# Tuning an antibody against a coral PARP domain

Our target is a PARP catalytic domain-containing protein from Scleractinia: MKGGHQYHRPYGWNRIALKVVRKFGYNEWLGPNGIRTEGAPNEWAVSYHGTAIENADKIIKEGYKPGPRAAYGKGIYSSPNIEMVENHYAQQFDHKGKRYLIAFQNRVNPDRIKIISAEKTGVGADYWLTQKGEIRPYGVLIKEVK

Our starting antibody Fv, numbered sequentially along each chain: VH: QVQLQESGPGLVKPSETLSLTCTVSGGSISNSSYYWGWIRQPPGKGLEWIGSINYKGATSYNPSLKSRVTISVDTSKNQFSLKMNSMTAADTAVYYCARLRLEAEDPDYFALIQYFDYWGQGTLVTVSS VL: QSALTQPPSVSGAPGQRVAISCTGSSANIGDGNYVHWYQQLPRTAPKLLIYGNNKRPSGVPDRFSGSQSGTSASLVITGLQPEDEADYFCQSDDYTEGRKVFGTGTKVTVL

Every structure and outcome here comes from computation, not from measurement.

## 1. Heavy-chain Gln114 to Arg

We begin in CDR-H3, where Gln114 only grazes target Thr121, Gly122 and Val123. With arginine, the binder's predicted hold tightens greatly, and this variant becomes our template. Arg114 hydrogen-bonds to target Tyr127 and the Thr121 backbone, probably thanks to its longer reach and multiple donors.

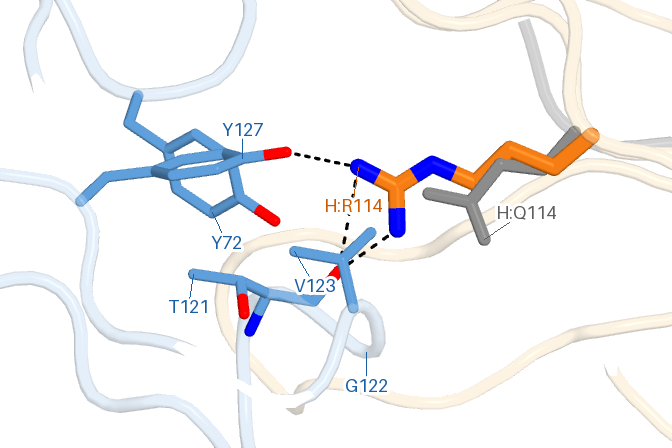
Heavy-chain Gln114 to Arg near target Thr121 and Tyr127, with the old side chain gray, the new orange and the target blue. These views use one predicted model apiece and draw its polar contacts as dashes; the text goes by what most predictions agree on, which may be fewer bonds.

## 2. Heavy-chain Tyr35 to Ser, Leu112 to Thr, Arg114 to Tyr

Tyr35 rests on target Val123 and hydrogen-bonds to the backbone there and at Gly124. Leu112 lies against target His88 and Tyr89, and Arg114 we have just met. The expected effect on affinity is severely detrimental. No reliable pose emerges, so we cannot apportion blame.

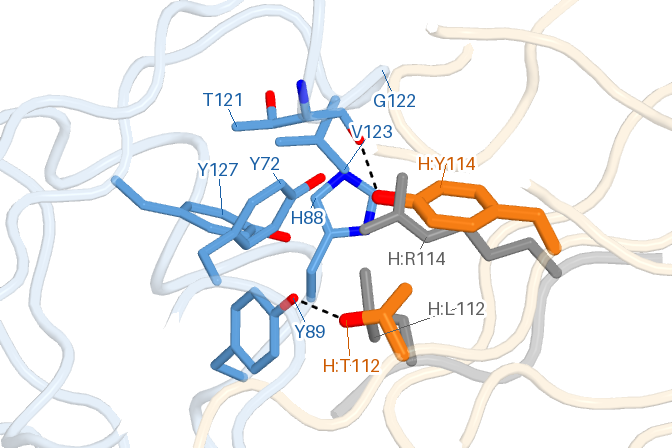
Heavy-chain Arg114 to Tyr and Leu112 to Thr near target His88, Tyr89 and Tyr127.

## 3. Heavy-chain Ser33 to Gln, Leu112 to Ile

Ser33 brushes target His88, while Leu112 covers His88 and Tyr89. The thing to know about this pair is that it greatly weakens the predicted interaction. Gln33 adds no contact, and Ile112 trades target Tyr89 for Val123. Branching nearer the backbone may fit poorly here, though neither change is isolated.

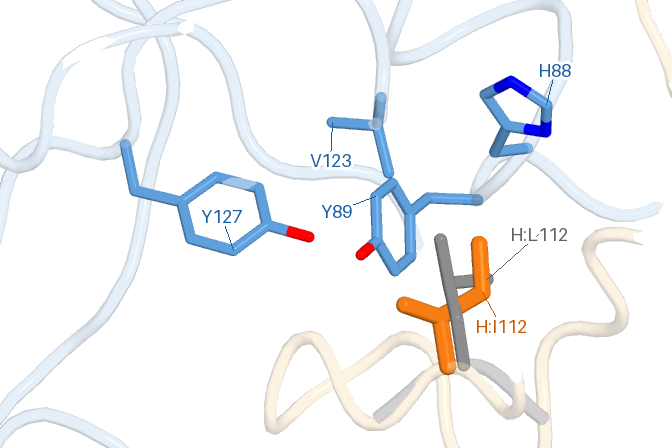
Heavy-chain Leu112 to Ile near target His88, Tyr89 and Val123.

## 4. Heavy-chain Ser60 to Gln, Arg114 to Gln

Ser60, in CDR-H2, skims target Glu119 and Gly122; Arg114 bonds to target Thr121 and Tyr127. With both glutamines, the modelled hold loosens sharply, and the pose becomes uncertain. Giving up the arginine's bonds plausibly explains part of this.

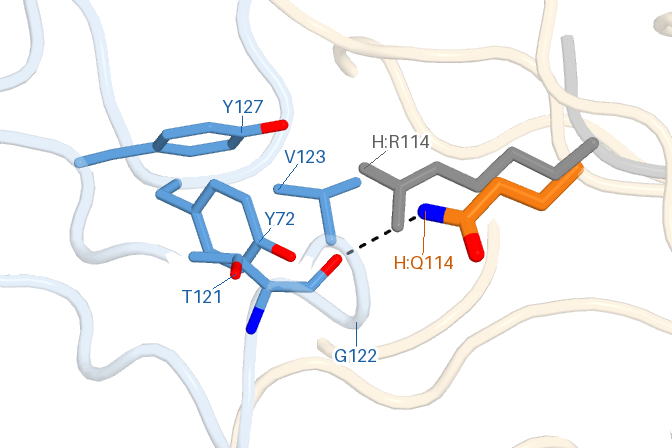
Heavy-chain Arg114 to Gln beside target Thr121 and Tyr127.

## 5. Heavy-chain Ser60 to Phe, Leu112 to Gly; light-chain Asp31 to Asn

Ser60 makes little contact, Leu112 meets target His88 and Tyr89, and Asp31 shares a backbone hydrogen bond with target Ala71. The predicted effect on affinity is strongly detrimental. We have no trustworthy pose, but glycine removes a hydrophobic side chain and adds flexibility, either of which could contribute.

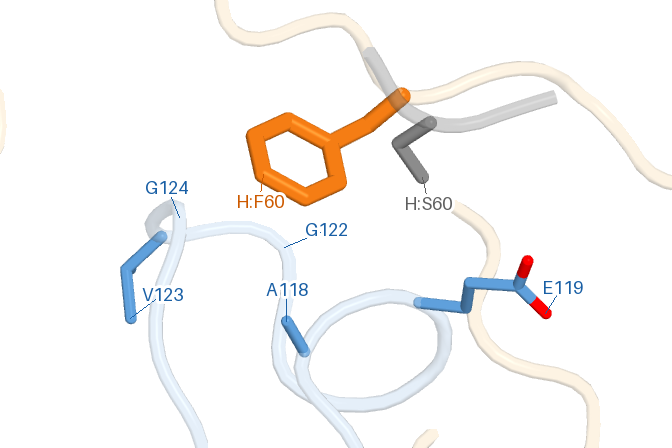
Heavy-chain Ser60 to Phe near target Glu119 and Gly122.

## 6. Heavy-chain Tyr35 to Phe

Recall that this CDR-H1 tyrosine hydrogen-bonds to the backbone of target Val123 and Gly124. What matters about removing its hydroxyl is that the predicted interaction strengthens, so Phe35 joins the template. Those bonds vanish, while the ring stays on Val123. Perhaps they never repaid the cost of taking the hydroxyl out of water.

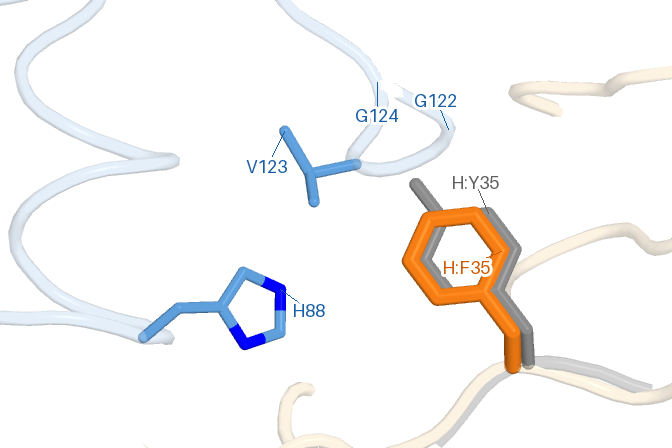
Heavy-chain Tyr35 to Phe beside target Val123 and Gly124.

## 7. Heavy-chain Ser60 to Lys

Now Ser60, at the fringe of target Glu119 and Gly122, changes alone. With lysine, the predicted hold loosens dramatically. You might expect a salt bridge to that glutamate, but we get no dependable pose, and so no contacts to explain the loss.

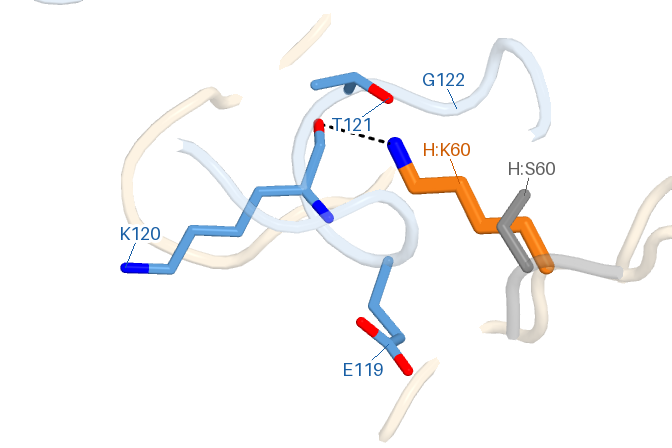
Heavy-chain Ser60 to Lys near target Glu119 and Lys120.

## 8. Heavy-chain Phe35 to Leu, Phe110 to Tyr

Phe35 sits on target Val123; Phe110 nestles among target Tyr77, Ser78, Ser79, Tyr89 and Tyr127. The computed effect on affinity is very detrimental. Leu35 loses that valine, while Tyr110 bonds to the backbone of target Tyr48 but gives up Ser79 and a backbone bond to Tyr89. Either site may prefer a plain aromatic ring.

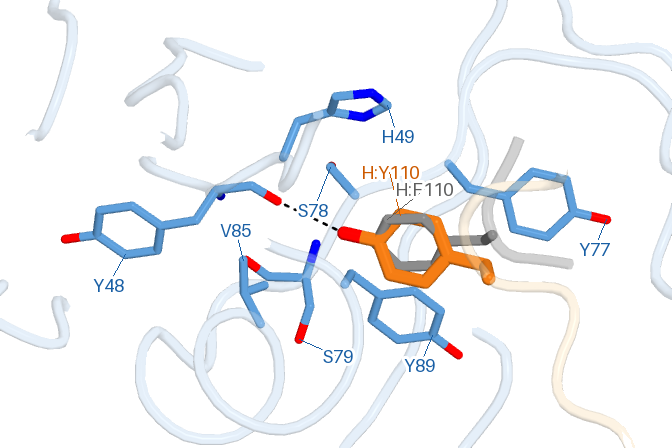
Heavy-chain Phe110 to Tyr among target Tyr48, Tyr77 and Tyr89.

## 9. Heavy-chain Arg114 to Thr

Arg114 still bridges target Thr121 and Tyr127. The point about threonine is that it weakens the modelled interaction drastically. The binder cannot be placed with confidence; presumably threonine is too short to make those bonds.

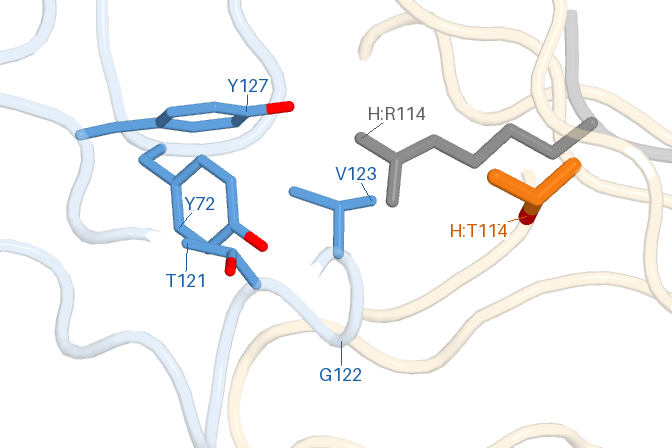
Heavy-chain Arg114 to Thr near target Thr121 and Tyr127.

## 10. Heavy-chain Pro107 to Ile

Pro107, in CDR-H3, leans on target Tyr89 and Gln91. With isoleucine, the predicted hold loosens. Ile107 keeps both partners and adds target Thr51 and Ala52, but heavy-chain Phe110 loses target Ser79. Proline's rigidity may matter more than the extra contact.

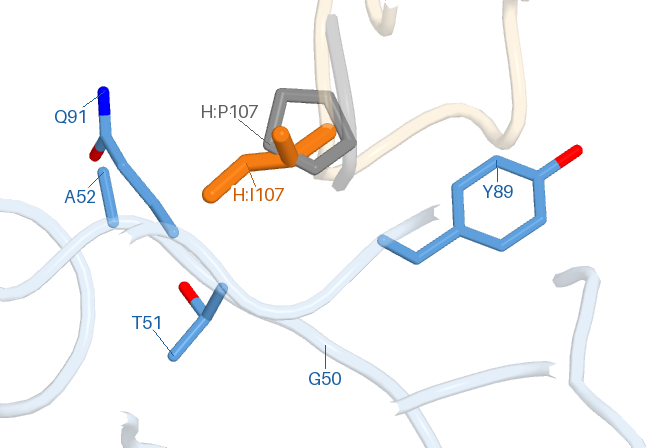
Heavy-chain Pro107 to Ile among target Thr51, Ala52, Tyr89 and Gln91.

## 11. Heavy-chain Leu102 to Phe, Asp108 to Leu

In the same loop, Leu102 touches target His88 and Val123, and Asp108 hydrogen-bonds to target Thr51 and Asn55. The expected effect on affinity is beneficial, and both changes enter the template. Phe102 keeps the same neighbours. Leu108 retains a backbone bond to target His49 and lies against Asn55 and Ile59. Burying more nonpolar surface may help at either position.

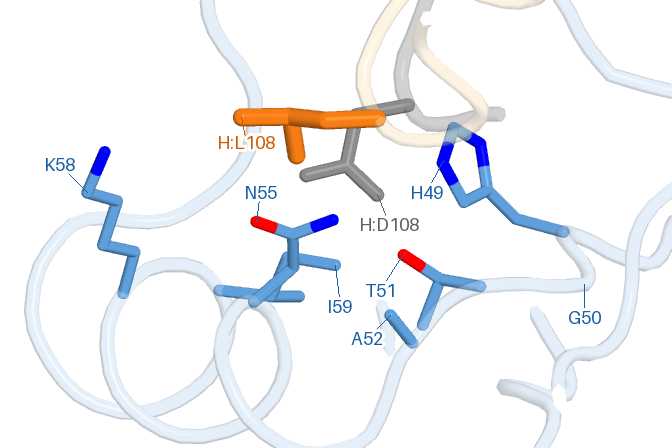
Heavy-chain Asp108 to Leu near target Thr51, Asn55 and Ile59.

## 12. Heavy-chain Ser32 to Arg, Ala111 to Leu; light-chain Tyr95 to Ser

Ser32 hydrogen-bonds to target Asn87, Ala111 hardly reaches target Arg69 and Tyr89, and Tyr95 covers target Ala71 and Tyr72. The thing to know about this trio is that it strengthens the predicted interaction, so we carry all three forward.

Arg32 keeps target Asn87 and forms a salt bridge with Glu86, although the target's like-charged Lys143 is close. Leu111 settles against target Arg69. Ser95 keeps its neighbours and bonds to the backbone of target Ala71. Any of these could supply the gain.

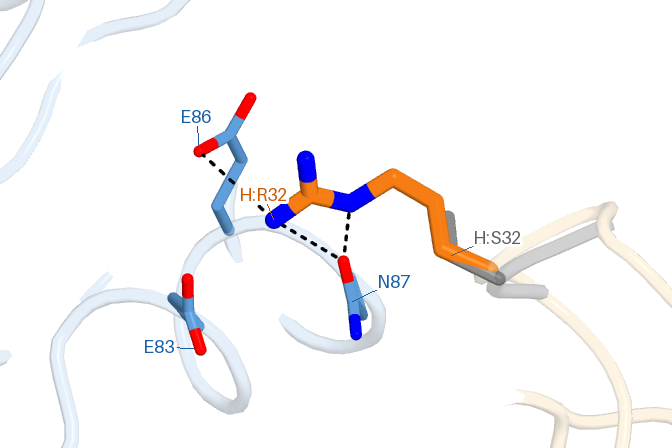
Heavy-chain Ser32 to Arg beside target Glu86 and Asn87.

## 13. Heavy-chain Lys56 to Arg

Lys56, in CDR-H2, forms a salt bridge with target Glu83. With arginine, the predicted hold is essentially unchanged, and the template keeps lysine. The bridge persists, suggesting that either positive side chain serves.

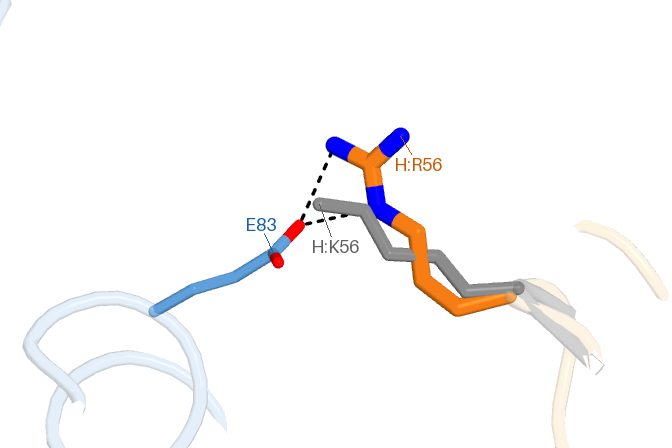
Heavy-chain Lys56 to Arg beside target Glu83.

## 14. Heavy-chain Ser60 to Tyr, Leu111 to Phe; light-chain Ser95 to Thr

Ser60 grazes target Glu119 and Gly122, Leu111 touches target Arg69, and Ser95 bonds to target Ala71. The modelled effect on affinity is detrimental. Tyr60 spreads over target Ala118, Glu119, Gly122 and Gly124, and Phe111 adds target Pro68. However, Thr95 loses target Ala71, and light-chain Thr96 loses a backbone bond to target Lys120. Those losses may outweigh the added packing.

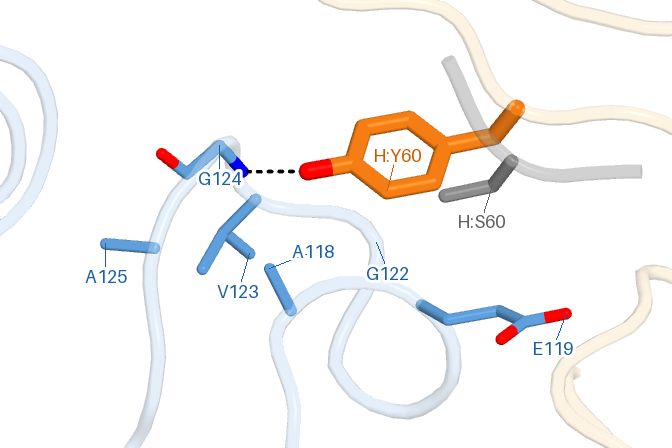
Heavy-chain Ser60 to Tyr near target Ala118, Glu119 and Gly124.

## 15. Heavy-chain Phe102 to Val, Leu108 to Ser

Phe102 spans target His88 and Val123, while Leu108 rests on target Asn55 and Ile59. What to know about this pair is that it weakens the predicted interaction. Val102 no longer reaches target Val123; Ser108 hydrogen-bonds to target Thr51 and Asn55 but leaves Ile59. Polar bonds seem not to make up for the lost nonpolar contact.

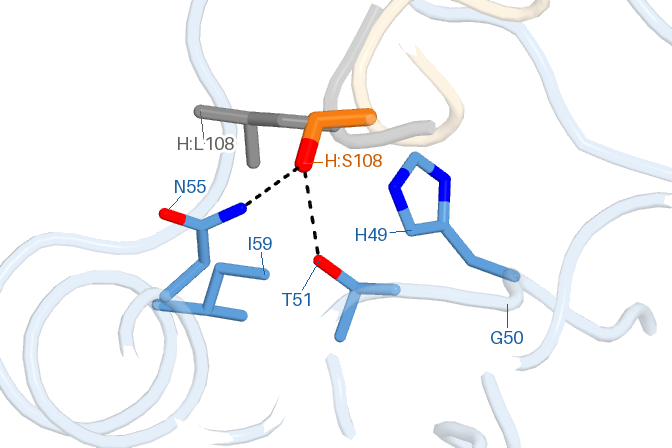
Heavy-chain Leu108 to Ser near target Thr51, Asn55 and Ile59.

## What this target wants

Our best design is variant 12, predicted to bind far better than the start, with a confidently modelled interface. It carries heavy-chain Arg32, Phe35, Phe102, Leu108, Leu111 and Arg114, plus light-chain Ser95.

Here is its sequence: VH: QVQLQESGPGLVKPSETLSLTCTVSGGSISNRSYFWGWIRQPPGKGLEWIGSINYKGATSYNPSLKSRVTISVDTSKNQFSLKMNSMTAADTAVYYCARLRFEAEDPLYFLLIRYFDYWGQGTLVTVSS VL: QSALTQPPSVSGAPGQRVAISCTGSSANIGDGNYVHWYQQLPRTAPKLLIYGNNKRPSGVPDRFSGSQSGTSASLVITGLQPEDEADYFCQSDDSTEGRKVFGTGTKVTVL

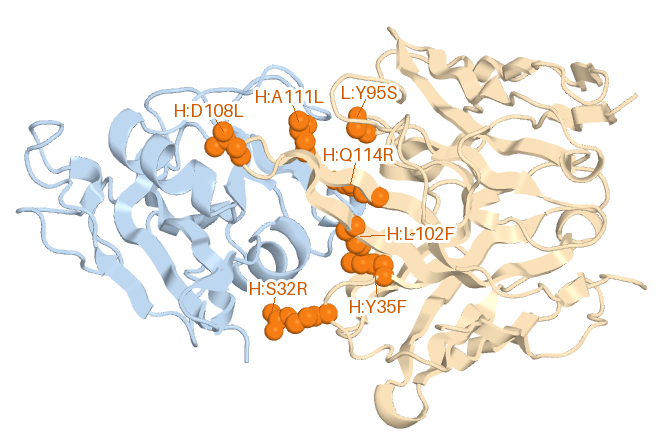
The final complex, with the target pale blue, the binder pale orange and side chains that differ from the start as orange spheres.

The predictions favor an interface carried by heavy-chain CDR-H3: arginine at 114 reaching target Thr121 and Tyr127, proline at 107, and phenylalanine at 110 among the target's tyrosines. Around these, they favor phenylalanine at 102 and leucines at 108, 111 and 112, although those four positions, like 110, were only changed in combinations.

Elsewhere on the heavy chain, they favor a ring without a hydroxyl at 35, against target Val123, and positive charges at 56 and probably 32, facing target Glu83 and Glu86. On the light chain, serine at 95 appears to suit the backbone of target Ala71.

They advise against shortening heavy-chain Arg114, trimming the hydrophobic side chains of CDR-H3, or enlarging heavy-chain Ser60, particularly to lysine. And remember that extra contacts or hydrogen bonds do not guarantee tighter predicted binding.